# Designing a minibinder for an ABC-type transport auxiliary lipoprotein

The target is an ABC-type transport auxiliary lipoprotein component domain-containing protein from Gammaproteobacteria.

Target sequence: MSRYLRILNIAVHQRAVASKAFYFTLLLSLMTGCSVKNPTYHDYTLVAATVSQESRVPSVLPDTLGVFPVNVVGWLDKKNITWSDGGVRLQTAVNDHWGEPLPELLTQAMVQNIRRQVRSSSWVSSGPWVRDKRPEVVAFIDVQSIVVVNRQLQMNVAWSLEGQDRKVITQREKVYALLLESGDSTQAYVRTLSQVWGLVANDMIQGFRLQKQEHN

Starting binder sequence: MSEGLTIDELEDVKYDAFEAVMSYDDELRAANGDGPLSDEQQEELRRRRDELFAARRALREAERRA

Here is the predicted structure of the unmutated complex.
């Protein structure tokens, strides 16, 4: 009789201990599941566009070519990566930042795009320059919008190539566009923007080349 | 009839704004050499660059209308 009560008491005690251990384990799981998530920032840069052998054409560039600091419309000149949806709303990537101010990134990427897209001994640099070391030709570039709509990234850019006499050699205002690279992440946005920026570089290079051919 | 600036006047505004940027760059190099710019100097450069691009936009707009 007492062995029976002792065995029953042990079984009830083991279930009560197991039950408490389960709740304690569950409580610990909740505590580990409630870990503090600090904001994770991702800093982004622009890279030179990829260049295919088929897109490289012989180009005549001036001996010295400069890129004046690129201008962007004020709502683009923010640390958070921002674009328009094509309407009245601006979209902002809350945890994704430009690693440097966007105008500076665009300026340096443009220098690299021009250097990589042509086979030329031309000296390509970015401003500012002292008066007597100004390049023979300077590119002035004004980014008026970046829009993402229907999976397409569109840049509205006005640019001019100007000589030392301050005469416009050639200029254009155009929307440059590519489909977003695979994925809808900020990385896809930044990679696509880098490639679209390469289209701007190519258009300026071809504009200079065509202007030179028309005068021959 | 006489509203706004002519294209020639807008070209003069653009030229003056460009020279204001370049003249200030020359002053900063003379004062600082290759040293970094102060926050105030960077902001003044930014203001002059903003004025230059505003003048460039105004000229493009006027040329588009002509």
């Amino acid at each position: 009789m007492s062995r029976y009560l002792r065995i029953l008491n042990i079984a009830v005690h083991q279930r009560a201990v197991a039950s408490k251990a389960f709740y304690f384990t569950l409580l610990l799981s909740l505590m580990t599941g409630c870990s503090v998530k600090n904001p994770t920032y991702h800093d982004y840069t622009l890279v030179a566009a990829t260049v295919s052998q088929e897109s490289r054409v012989p180009s005549v560039l001036p001996d010295t070519l400069g890129v004046f600091p690129v201008n962007v419309v004020g709502w683009l000149d923010k640390k958070n990566i921002t674009w328009s949806d094509g309407g009245v709303r601006l979209q902002t990537a809350v945890n994704d930042h430009w690693g440097e101010p966007l105008p500076e990134l665009l300026t340096q990427a443009m220098v690299q795009n021009i250097r990589r897209q042509v086979r030329s001994s031309s000296w390509v640099s970015s401003g500012p320059w002292v008066r007597d070391k100004r390049p023979e030709v300077v590119a002035f570039i004004d980014v008026q919008s970046i829009v993402v709509v229907n999976r397409q990234l569109q840049m509205n850019v006005a640019w001019s190539l100007e000589g030392q006499d301050r005469k416009v050699i050639t200029q254009r205002e155009k929307v440059y566009a590519l489909l977003l690279e695979s994925g809808d992440s900020t990385q896809a946005y930044v990679r696509t923007l880098s490639q679209v920026w390469g289209l701007v570089a190519n258009d300026m290079i071809q504009g200079f080349r065509l202007q030179k051919q028309e005068h021959n | 009839m006489s509203e706004g600036l002519t294209i020639d006047e807008l070209e003069d505004v653009k030229y003056d704004a460009f020279e204001a940027v370049m003249s200030y760059d020359d002053e900063l190099r003379a004062a600082n050499g290759d040293g970094p710019l102060s926050d105030e100097q960077q902001e003044e450069l930014r203001r002059r660059r903003d004025e230059l691009f505003a003048a460039r936009r105004a000229l493009r707009e006027a040329e588009r209308r002509a």

All structures and binding changes described here are computed predictions, not experimental observations.

## Position 53 on the second helix

Does F53H make the binder worse than the starting design?

Prediction: Yes, it binds far worse. The binder's Phe53 lies against the target's Phe68, Asn71, Ile141 and Asp142, whereas with histidine the complex cannot be modelled reliably. A smaller, more polar ring probably suits this partly hydrophobic patch poorly.

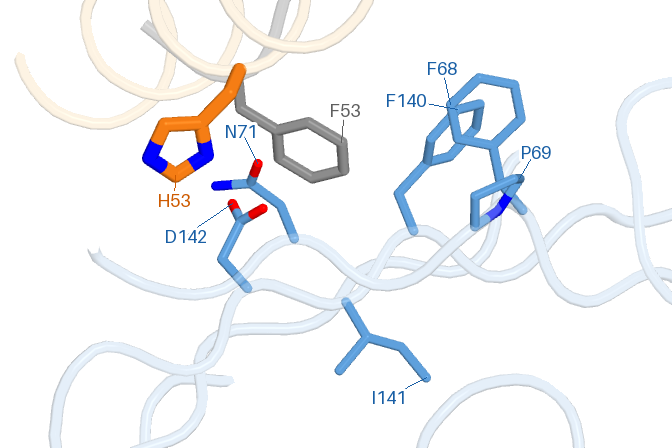
F53H near the target's Phe68, Asn71, Ile141 and Asp142, with the old side chain gray, the new one orange and target residues blue. Dashes in these pictures mark polar contacts in a single prediction; the discussion ignores those that don't recur across predictions.

How does F53W affect the thermodynamic favourability of binding?

Prediction: It goes up. Tryptophan keeps the phenylalanine's contacts and also reaches the target's Phe140. Its larger ring likely buries more hydrophobic surface, outweighing the loss of the binder's Arg49 contact with Phe68 and Arg60 salt bridge to Asp142. F53W is carried forward.

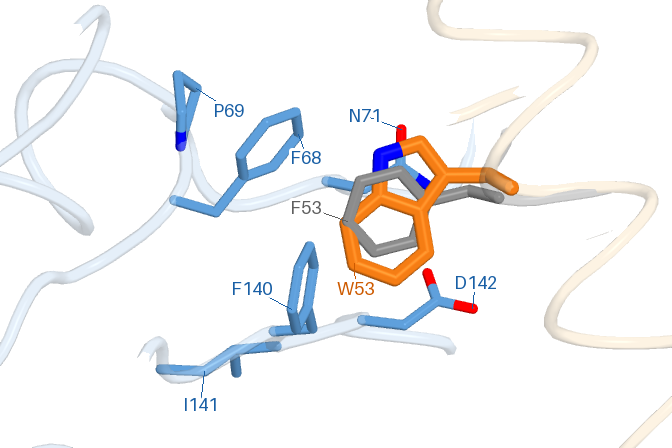
F53W with the target's Phe68, Asn71, Phe140, Ile141 and Asp142.

## Charged side chains on both helices

Is E19Q a gain-of-affinity replacement?

Prediction: No, it sharply reduces affinity. Glu19, on the binder's first helix, forms salt bridges with the target's Arg131 and Arg134. Glutamine only grazes the target's Trp129, and the binder adopts a different pose. The two side chains are similar in shape, which suggests that the negative charge helps hold the binder in place.

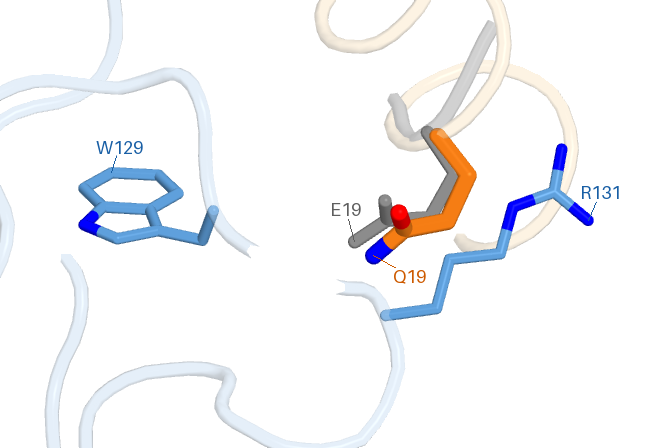
E19Q with the target's Trp129 and Arg131.

Which binds more tightly, the R57Y variant or the best design so far?

Prediction: The best design so far, by a wide margin. Arg57, on the binder's second helix, pairs with the target's Asp142. Tyrosine rests against that aspartate and hydrogen-bonds to it and to Asn71, but these neutral contacts apparently cannot replace the charge pair. Elsewhere, the binder's Glu19 loses its bridge to Arg131, although its Asp26 gains one to Arg134 and its Arg49 regains Phe68.

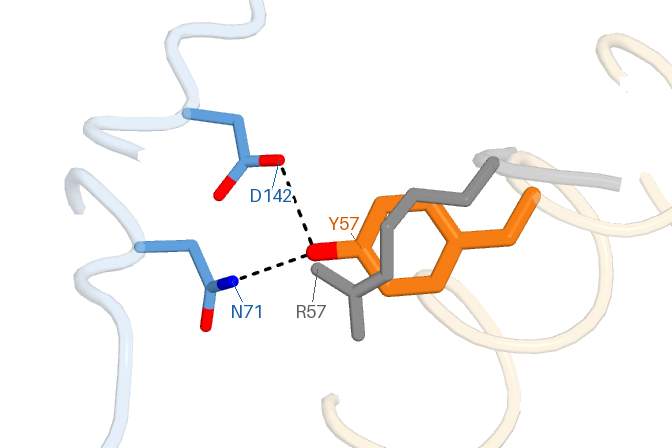
R57Y with the target's Asn71 and Asp142.

Is the binder worse after K14R than the best design so far?

Prediction: Yes, it binds worse. Lys14, on the binder's first helix, forms a salt bridge with the target's Glu162. Arginine keeps it and adds a hydrogen bond to the backbone of the target's Arg166, so the contacts do not explain the decline.

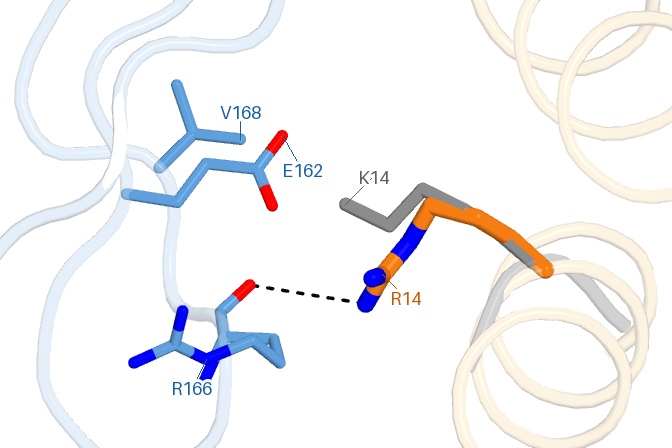
K14R with the target's Glu162, Arg166 and Val168.

## Nonpolar contacts of the two helices

What does W53E do to the favourability of binding?

Prediction: It falls steeply. The binder's Trp53 covers the target's Phe68, Asn71, Phe140, Ile141 and Asp142, and with glutamate no dependable binding arrangement emerges. The replacement removes the ring and would put a negative charge near Asp142. Together with the histidine round, this suggests a need for a large, mostly nonpolar side chain.

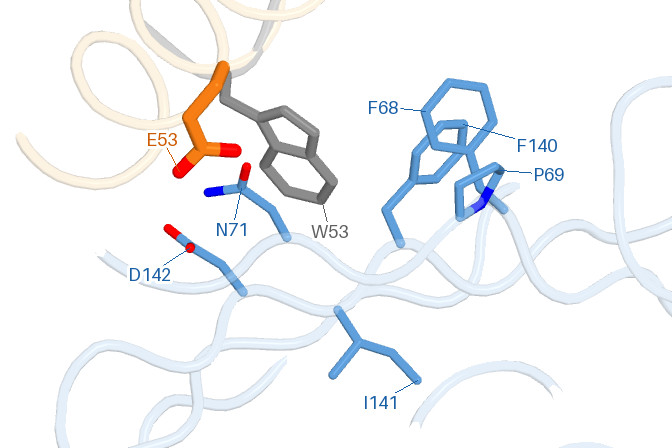
W53E with the target's Phe68, Phe140, Ile141 and Asp142.

Does M22L bring a gain in affinity?

Prediction: No, affinity is about the same. Met22, on the binder's first helix, leans on the target's Trp129 and Arg134. The shorter leucine only brushes them, while the binder's Phe18 picks up a contact with Arg134, perhaps compensating. Met22 stays.

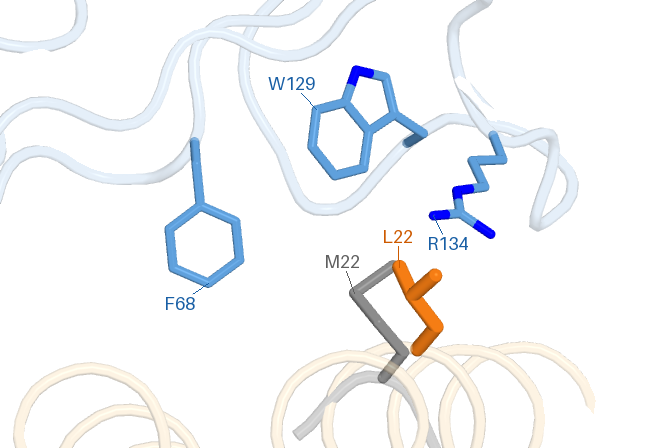
M22L with the target's Phe68, Trp129 and Arg134.

Between the F18A variant and the best design so far, which is the tighter binder?

Prediction: The best design so far, and by a lot. Phe18, on the binder's first helix, sits against the target's Phe68 and Phe140. Alanine contacts the target's Pro128 instead, in a shifted pose. The binder's Tyr15 gains Arg131, but its Glu19 and Met22 lose Arg134 and its Arg57 loses Asp142. The ring therefore seems to position both helices.

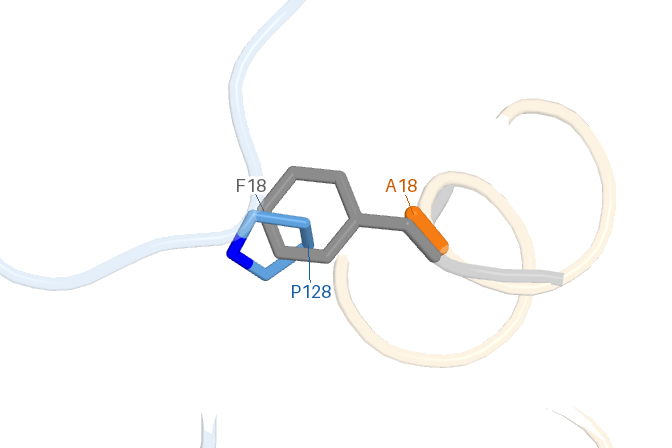
F18A with the target's Pro128.

## The strand near Glu173 and the loop around Arg131

Does R60H leave the binder worse than the best design so far?

Prediction: Yes, it binds worse. In this comparison Arg60, on the binder's second helix, hydrogen-bonds to the target's Gln171, and histidine bonds to Glu173 instead. That exchange alone says little. However, Arg60 bridges the target's Asp142 and Glu173 in the starting model, so the shorter, mostly neutral histidine may be a poorer match for this acidic area.

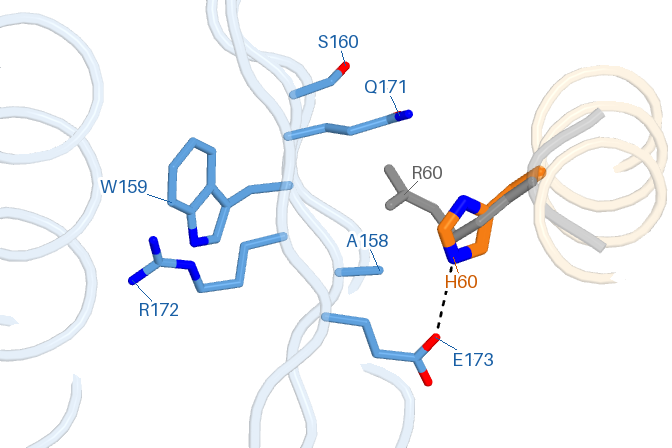
R60H with the target's Ala158, Ser160, Gln171 and Glu173.

How is the favourability of binding affected by D26K?

Prediction: It drops greatly. Asp26, on the binder's first helix, makes only light contact here with the target's Trp129, Val130 and Arg131, and lysine finds no lasting partner. Losing such faint contacts hardly accounts for the drop. Repulsion is a plausible cause, since the new positive charge lies near the target's Arg131 and Arg134.

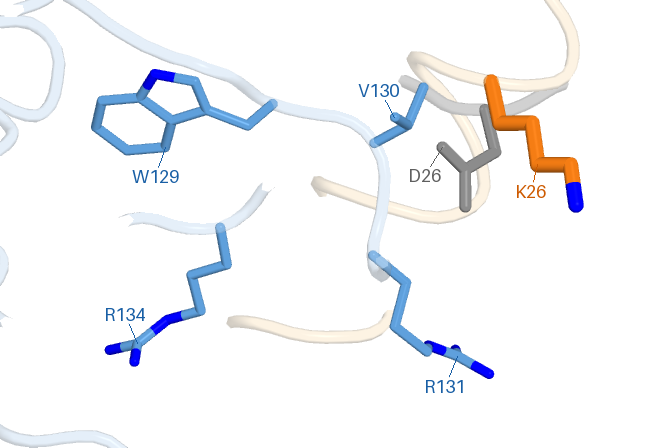
D26K with the target's Trp129, Val130, Arg131 and Arg134.

Is D25N an affinity-raising replacement?

Prediction: Yes, affinity improves. Asp25, on the binder's first helix, rests against the target's Pro128, while asparagine hydrogen-bonds to the backbone of Trp129. An amide can donate a hydrogen bond, unlike a charged carboxylate, and is less costly to bury, either of which may explain the gain. The binder's Arg49 also recovers Phe68, though its Glu19 loses the bridge to Arg134. D25N joins F53W in the best design so far.

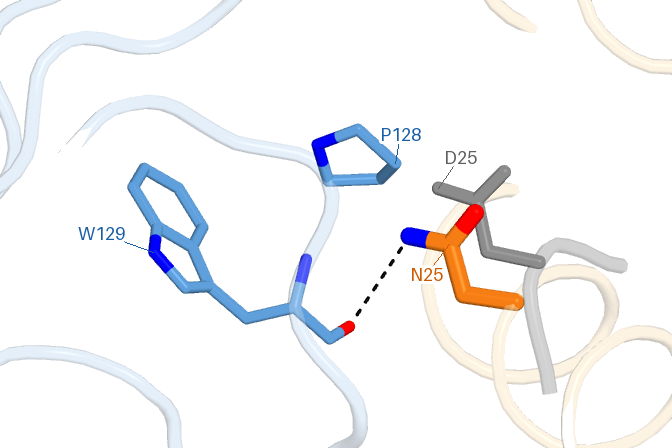
D25N with the target's Pro128 and Trp129.

Which holds the target more tightly, the E19K variant or the best design so far?

Prediction: The best design so far, by a large margin. The binder's Glu19 still pairs with the target's Arg131, and with lysine there the binder's placement becomes uncertain. Reversing the charge probably turns an attraction into a repulsion.

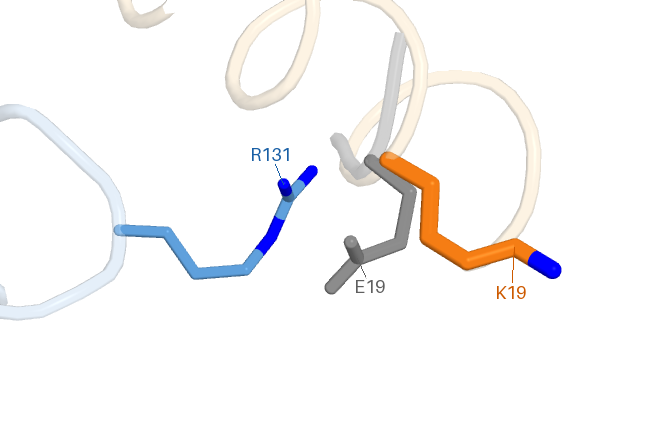
E19K with the target's Arg131.

## Around the target's Phe68 and Arg131

Is the binder worse with R49Q than the best design so far?

Prediction: Yes, it binds much worse. Arg49, on the binder's second helix, lies along the target's Phe68 and Pro69, and the glutamine variant yields no trustworthy complex. Arginine's long chain and flat charged tip may cover these rings better. The explanation is tentative, since the Phe68 contact comes and goes in other rounds.

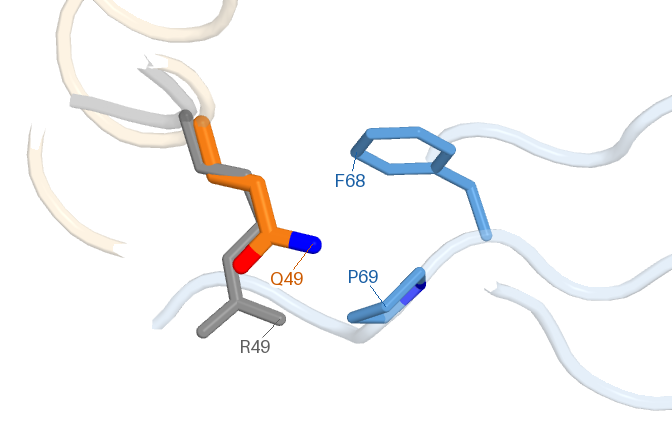
R49Q with the target's Phe68 and Pro69.

How does F18H change the thermodynamic favourability of binding?

Prediction: It goes down a long way. The binder's Phe18 now contacts the target's Phe68, Arg134 and Phe140, of which histidine keeps only Phe140. The salt bridge to the target's Arg166 also passes from the binder's Asp12 to its Glu19. As with alanine, the likely problem is too little hydrophobic bulk, even though histidine has a ring.

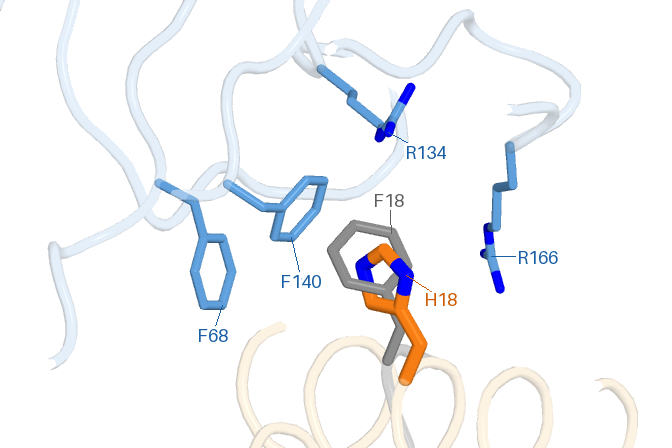
F18H with the target's Phe68, Arg134, Phe140 and Arg166.

Is E19L a gain-of-affinity replacement?

Prediction: No, it greatly reduces affinity. Leucine scarcely reaches the target's Arg131, where the binder's Glu19 forms a salt bridge. A new hydrogen bond from the binder's Ser23 to Arg131 does not make up the difference. Polar, positive and hydrophobic replacements all fare badly here, pointing to the negative charge as the key feature.

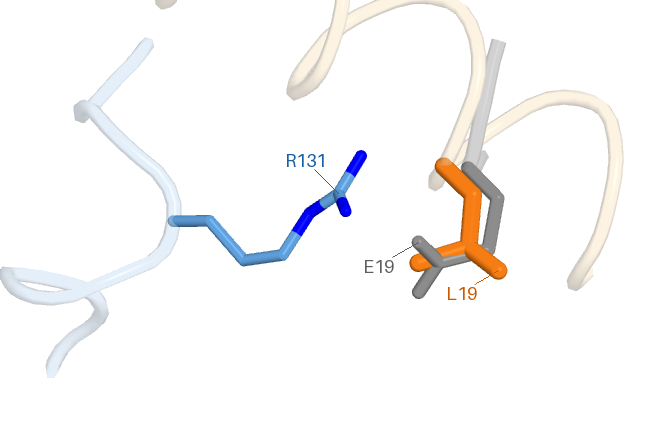
E19L with the target's Arg131.

Compare the L52M variant with the best design so far: which binds more tightly?

Prediction: Neither; they look about equivalent. Leu52, on the binder's second helix, touches the target's Phe68, and methionine extends to Phe140 as well. The binder's Val21 and Arg49 both lose Phe68, so the gain and losses may cancel. Leu52 stays.

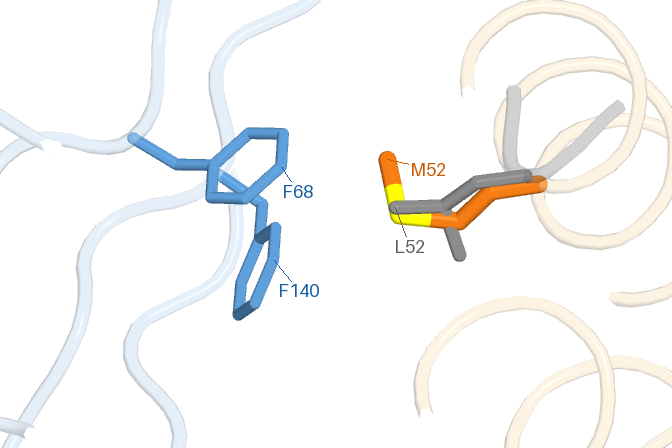
L52M with the target's Phe68 and Phe140.

## What this target wants from a binder

The best design overall carries D25N + F53W. It is predicted to bind far better than the starting design, and its interface is modelled with confidence.

Final binder sequence: MSEGLTIDELEDVKYDAFEAVMSYNDELRAANGDGPLSDEQQEELRRRRDELWAARRALREAERRA

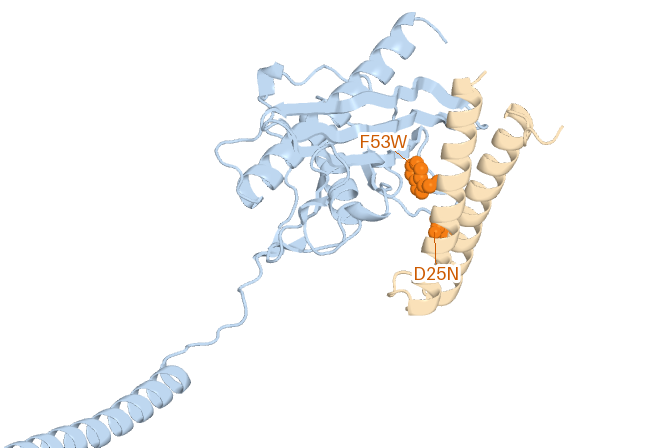
The final complex, with the target pale blue, the binder pale orange and the side chains that differ from the start as orange spheres.

The predictions favor large hydrophobic rings over the target's Phe68 and Phe140: phenylalanine at binder position 18 and tryptophan at 53. Nearby, arginine is preferred to glutamine at 49. Binder positions 22 and 52 appear more forgiving, each accepting leucine or methionine.

Around this core, they favor complementary charges. The binder's Glu19 and Asp26 face the target's Arg131, while its Lys14, Arg57 and Arg60 meet the acidic Glu162, Asp142 and Glu173. At binder position 25, beside the target's Trp129 backbone, neutral asparagine is preferred to aspartate. The binder's Asp12, Arg56 and Arg64 also form modelled salt bridges, but no round tests them.

The predictions argue against smaller or more polar side chains at 18 and 53, lysine at 19 or 26, and giving up the charge at 19, 57 or 60. An extra hydrogen bond is no guarantee of progress either: Arg14 and Tyr57 both add such bonds, and both are predicted to weaken binding.